Client: A phenylalanine on a strand of the Co2+/Mg2+ efflux protein ApaG, from a Saprospiraceae bacterium, lies where my nanobody's CDR1 and CDR3 meet.

The target is: MTSLTTKGVNVDIKVDFHTESDTDGRAGFIFIYHISIRNHNRFPVQLLSRHWRIFDSNGEVRYVDGEGVVGLQPIIEPDQIFDYSSFCNLSTELGTMSGTYTLENLHSGNLFEVDIPTFELATPAIMN

The starting nanobody is: EVQLVESGGGLVQAGGSLRLSCVASGINVKIAFVAWYRQPPGNERDWVATIQPLNTYYADSVKGRFTVSRDNAKNTLYLQMNSLEPEDTATYYCWDEIRDIWGQGTLVTVSS

Consultant: That is target F87, touched by binder F33, E97 and I98, numbering sequentially along each chain. Every structure and binding outcome here is computed, not measured.

Client: Round 1 makes I31M and Y57I. In CDR1, I31 touches target H18 and makes a backbone hydrogen bond to it; in CDR2, Y57 covers target V70, L72 and Y84. What happens?

Consultant: Predicted binding is far stronger, making this the running best. The binder shifts: M31 meets target I32, I57 meets target G71 and L72, and binder Q52 loses its hydrogen bond to target S85. The new seating may suit these nonpolar side chains, but neither substitution earns sole credit.

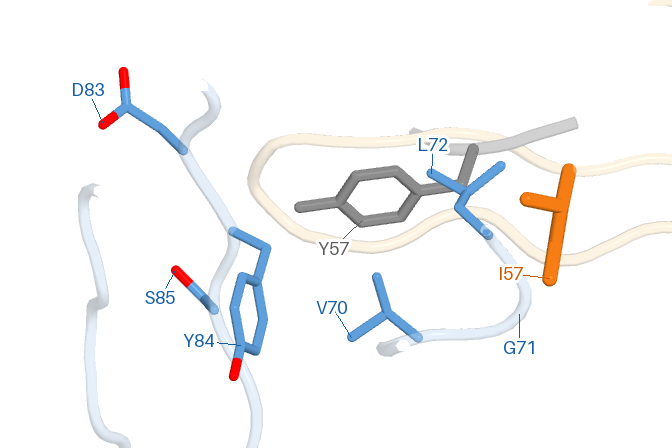
Y57I near target V70, L72 and Y84, with the old side chain gray, the new orange and target residues blue. Here and below, any dashes link polar atoms that lie close in one sampled model; the description keeps to bonds found in a majority of the models.

Client: What about I98L in CDR3, where isoleucine rests on target I30 and F87?

Consultant: It is predicted to bind more weakly, so I98 stays. Leucine reaches the same partners, which suggests that side-chain branching matters.

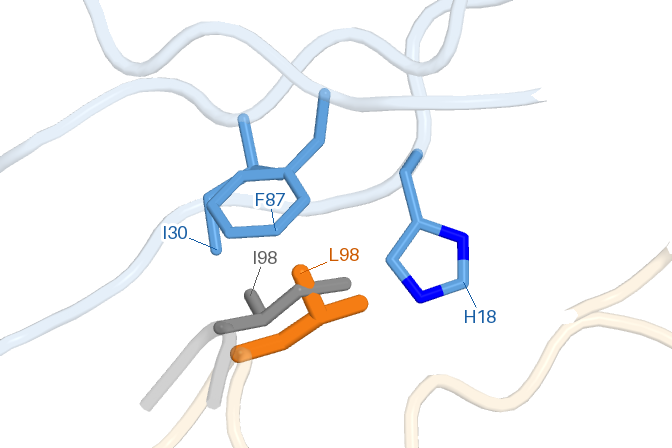
I98L beside target H18, I30 and F87.

Client: Round 3 pairs L54Q and N55Y in CDR2. L54 lies against target D83 and Y84; N55 touches target L72 and hydrogen-bonds to the D83 backbone.

Consultant: Computed binding drops sharply, with no reliable pose. Lost leucine packing or a bulky ring replacing the hydrogen-bonding amide could be responsible.

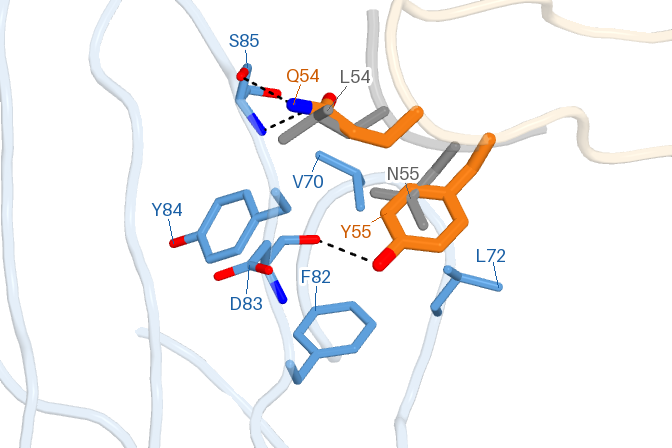
L54Q and N55Y near target L72, D83 and Y84.

Client: And F33M with R99G? F33 sits on target I32, S85, S86 and F87, while R99 in CDR3 hydrogen-bonds to target H18.

Consultant: The pair is expected to reduce affinity greatly, and the binder's placement becomes uncertain. Losing either the flat ring or the hydrogen bond might explain it.

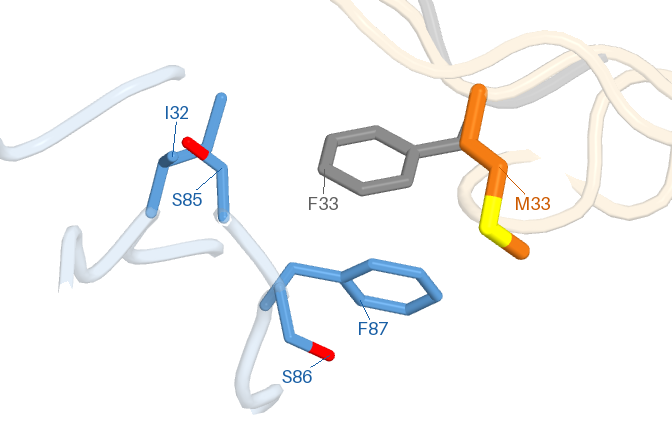
F33M laid onto the earlier pose, by target I32 and F87.

Client: Round 5 tries F33V at that same patch, plus L54R, replacing the leucine against target D83 and Y84.

Consultant: Predicted binding is far weaker, without a convincing complex. Valine may be too short to span the patch, though the arginine could also contribute.

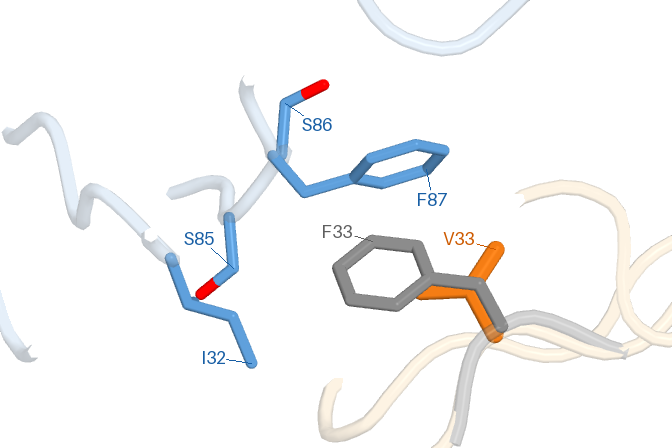
F33V laid onto the earlier pose, by target I32 and F87.

Client: How does I57F fare? The isoleucine touches target loop residues G71 and L72.

Consultant: It is predicted to bind more tightly and becomes the running best. F57 reaches target V70, L72, F82 and Y84, its ring apparently bridging the nonpolar loop and the strand's aromatics. Binder Q52 regains its hydrogen bond to the target S85 backbone, and framework W47 returns to target L72.

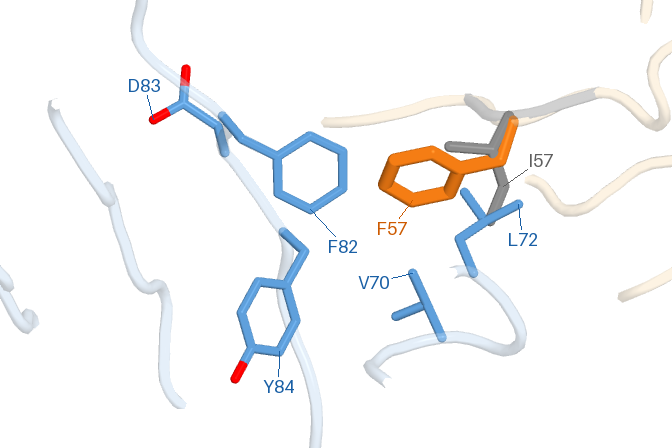
I57F, with the old binder laid onto the new pose, among target V70, L72, F82 and Y84.

Client: Round 7 combines V29I and F57Y. V29 in CDR1 has no lasting target contact; F57 occupies the patch you just described.

Consultant: Computed binding falls steeply, and no dependable pose emerges. A hydroxyl may be costly there, but the starting design accommodates Y57, so V29I may instead disturb CDR1.

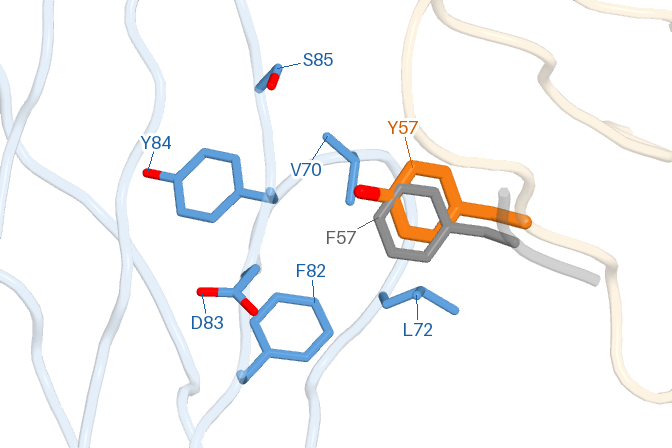
F57Y near target V70, L72, F82 and Y84.

Client: What of N55S? N55 now only grazes target D83, Y84 and S85.

Consultant: It is predicted to be harmful. Serine still brushes target D83 and Y84, and such faint contacts don't explain the decline.

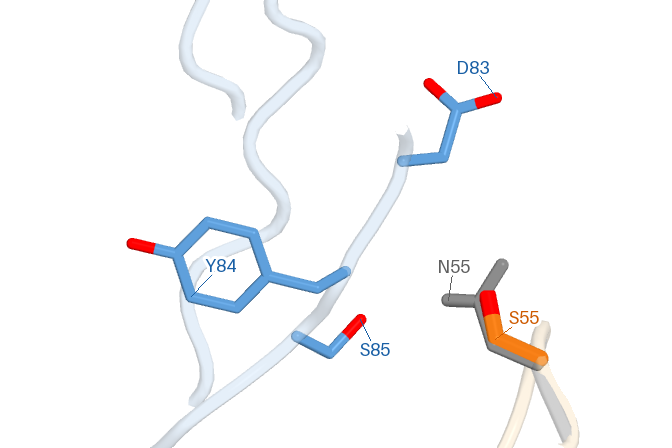
N55S beside target D83, Y84 and S85.

Client: Round 9 makes F33I and F57E, replacing the rings on the target's I32/F87 and L72/Y84 patches.

Consultant: This is predicted to bind far more weakly, with no trustworthy placement. Glutamate probably suits a nonpolar patch poorly, and isoleucine covers less than a ring, but their effects can't be separated.

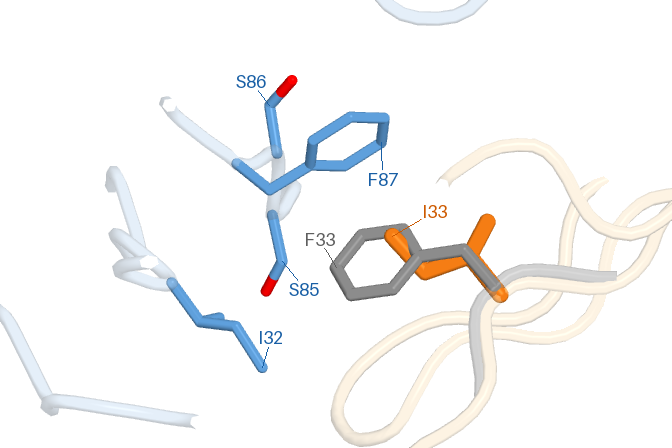
F33I laid onto the earlier pose, by target I32 and F87.

Client: And M31T with Q52Y? M31 now leans on target H18, and Q52 in CDR2 hydrogen-bonds to the target S85 backbone.

Consultant: Expected affinity is much lower, and the pose is unresolved. Tyrosine may not fit where glutamine meets the backbone, while threonine may fall short of the histidine.

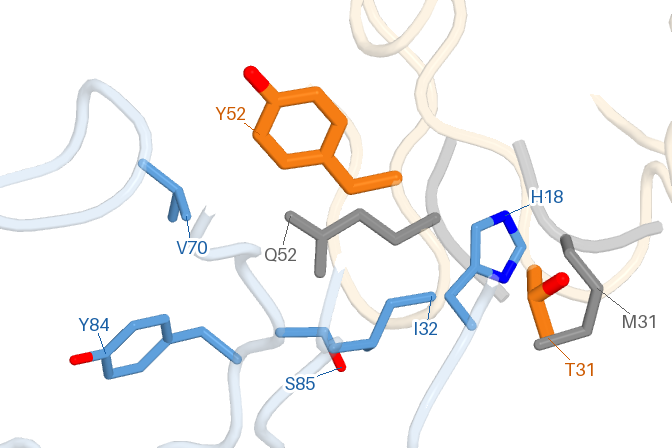
M31T and Q52Y near target H18, I32 and S85.

Client: Round 11 brings N55G and I98N. N55 skims target D83 through S85, and I98 presses on target F87.

Consultant: Together they are predicted to be very harmful, leaving no credible pose. A polar amide may be a poor partner for the ring, and glycine may loosen CDR2.

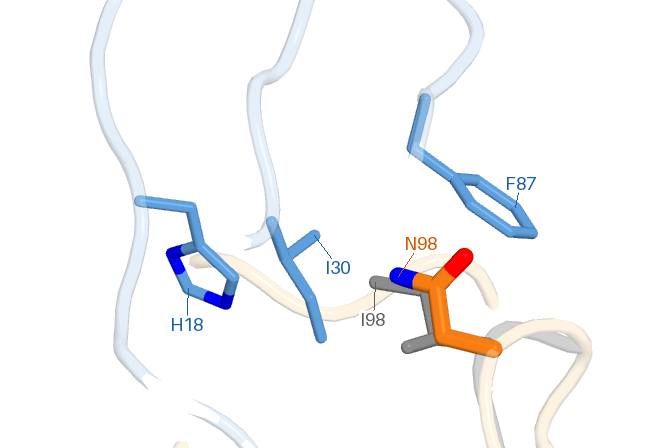
I98N laid onto the earlier pose, by target I30 and F87.

Client: What does I98T do alone, at that same contact with target F87?

Consultant: Computed binding goes far down, and the binder cannot be placed reliably. Threonine keeps isoleucine's branching but is smaller and polar, so this position likely needs nonpolar bulk.

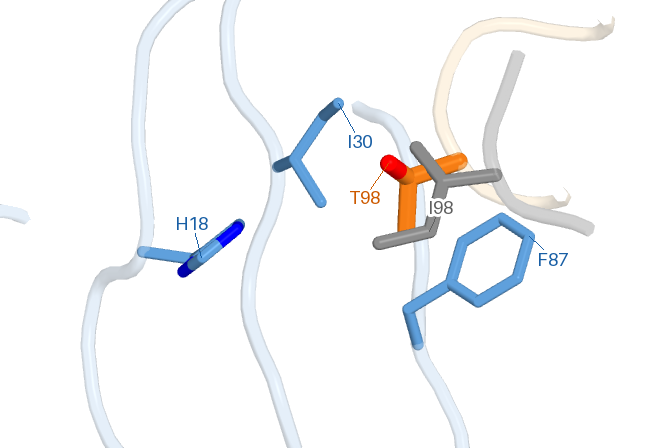
I98T beside target H18, I30 and F87.

Client: Round 13 joins F57L and I98M. F57 contacts target V70, L72, F82 and Y84, and I98 contacts target F87.

Consultant: Predicted binding is weaker, so the round 6 design remains the running best. In a shifted pose, M98 reaches target H18, I30 and F87, but L57 touches only target G71 and L72. Losing the aromatic partners may outweigh methionine's added reach.

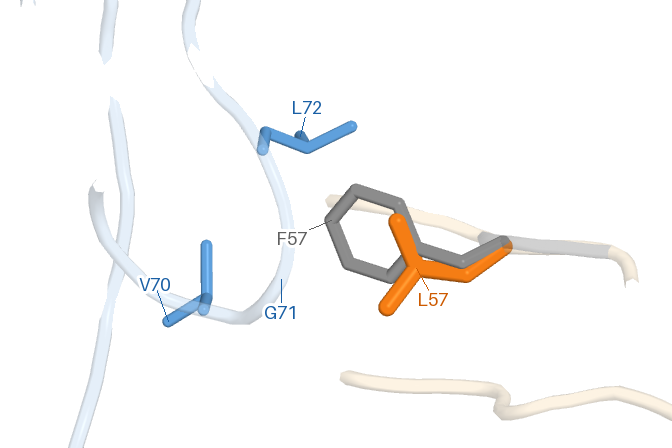
F57L, with the old binder laid onto the new pose, by target V70, G71 and L72.

Client: How about L54D with R99N? L54 now rests on target H34, and R99 just brushes target H18 and T19.

Consultant: The pair is expected to enhance affinity, and both join the running best. Neither new residue holds a steady target contact, so contacts don't explain the gain. Small polar side chains may simply suit these peripheral positions.

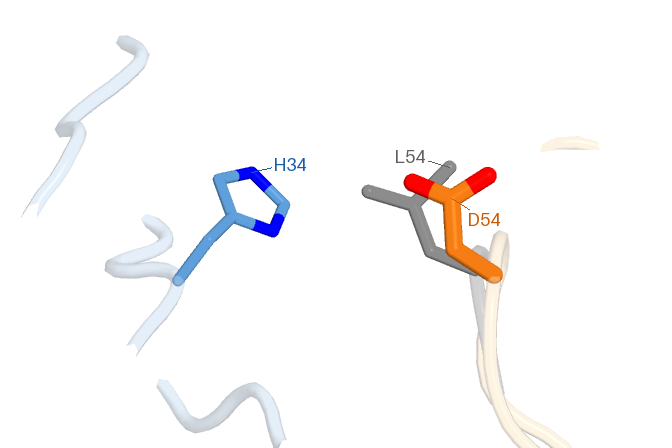
L54D near target H34.

Client: Round 15 has F33W and I98V. F33 covers target I32 and S85 through F87; I98 meets target I30 and F87.

Consultant: Predicted binding is much weaker, with no settled pose. Tryptophan may be too large, valine too small, or both.

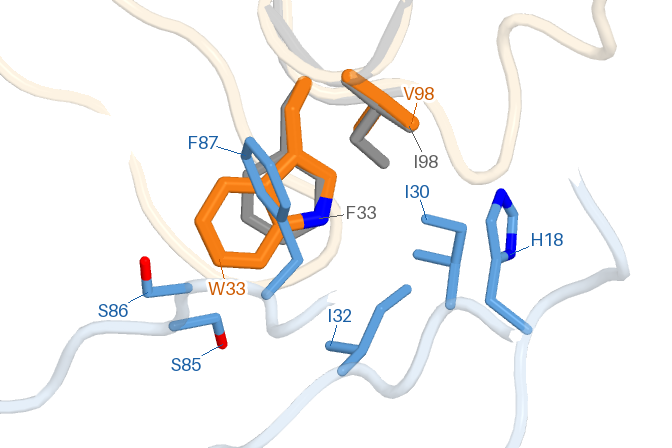
F33W and I98V laid onto the earlier pose, by target I30, I32 and F87.

Client: And M31L with F57M? M31 lightly touches target H18, while F57 spans target V70, L72, F82 and Y84.

Consultant: This is expected to reduce affinity greatly. L31 grazes target I32, M57 keeps to target V70, G71 and L72, and binder Q52 loses its hydrogen bond. Like isoleucine and leucine, methionine at 57 misses the strand's aromatics, a plausible cause, though M31L may share the blame.

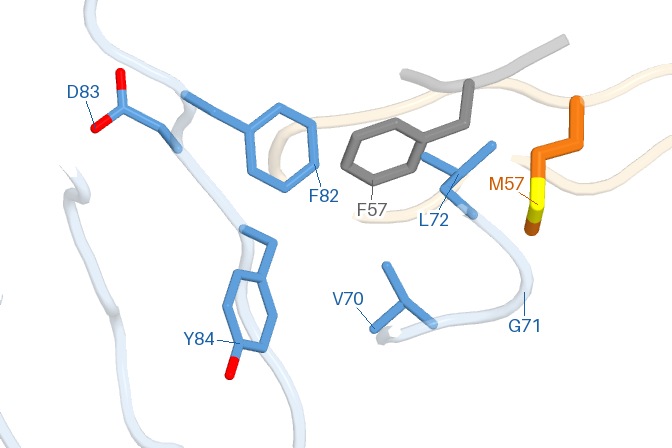
F57M near target V70, L72, F82 and Y84.

Client: Round 17 is Q52T. The glutamine lies against target S85 and hydrogen-bonds to its backbone.

Consultant: Computed binding goes down steeply, and no clear pose remains. Threonine is also polar, but probably too short to reach that backbone.

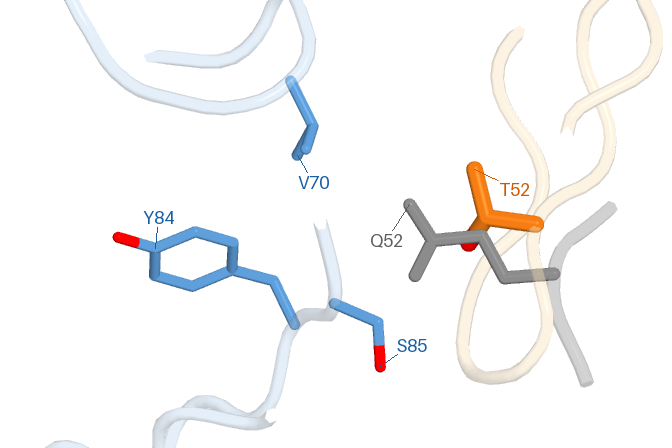
Q52T beside target V70, Y84 and S85.

Client: What about F33W with I98G? Both old residues touch target F87, with F33 also on target I32, S85 and S86, and I98 on target I30.

Consultant: It is predicted to bind far more weakly and is not kept. The complex is uncertain, but glycine removes the packing side chain entirely, and tryptophan may crowd its patch.

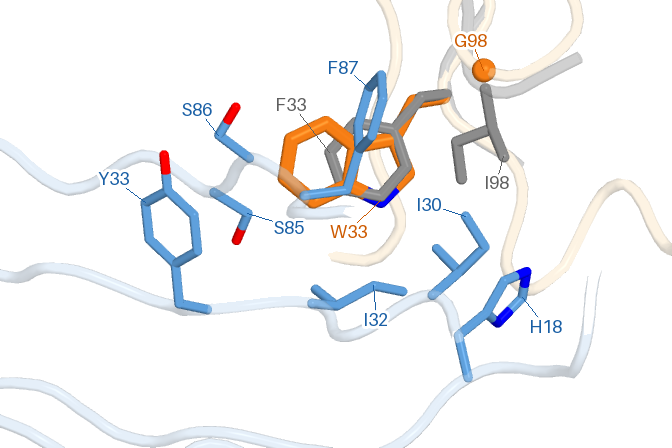
F33W and I98G laid onto the earlier pose, by target I30, I32 and F87.

Client: Which design comes out best overall?

Consultant: The round 14 design, carrying I31M, L54D, Y57F and R99N, is predicted to bind far more tightly than the start.

Its sequence is: EVQLVESGGGLVQAGGSLRLSCVASGINVKMAFVAWYRQPPGNERDWVATIQPDNTFYADSVKGRFTVSRDNAKNTLYLQMNSLEPEDTATYYCWDEINDIWGQGTLVTVSS

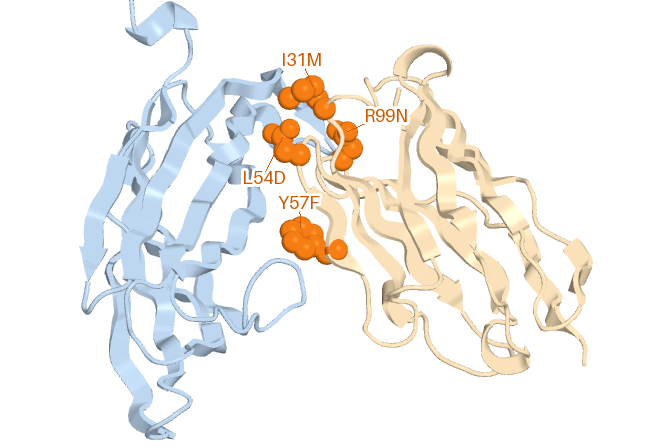
The final complex, with the target pale blue, the binder pale orange and side chains that differ from the start as orange spheres.

Client: So what does this target want from a binder?

Consultant: The predictions favor two well-fitted nonpolar patches with a hydrogen bond to the backbone between them. Binder F33 and I98, supported by E97, cover the target's F87, I30 and I32. Binder F57 bridges target V70 and L72 to F82 and Y84, with framework W47 alongside. Between them, binder Q52 supplies a long polar side chain that reaches target S85.

Single substitutions support phenylalanine at binder position 57, isoleucine at 98, glutamine at 52 and asparagine at 55. The case for F33 is consistent but less direct, since each replacement comes with another substitution; M31, D54 and N99 likewise arrive in pairs. The predictions argue against resizing the side chain at 33, giving up the ring at 57, shortening 52, or making 98 smaller, polar or differently branched, while they allow small polar residues at 54 and 99.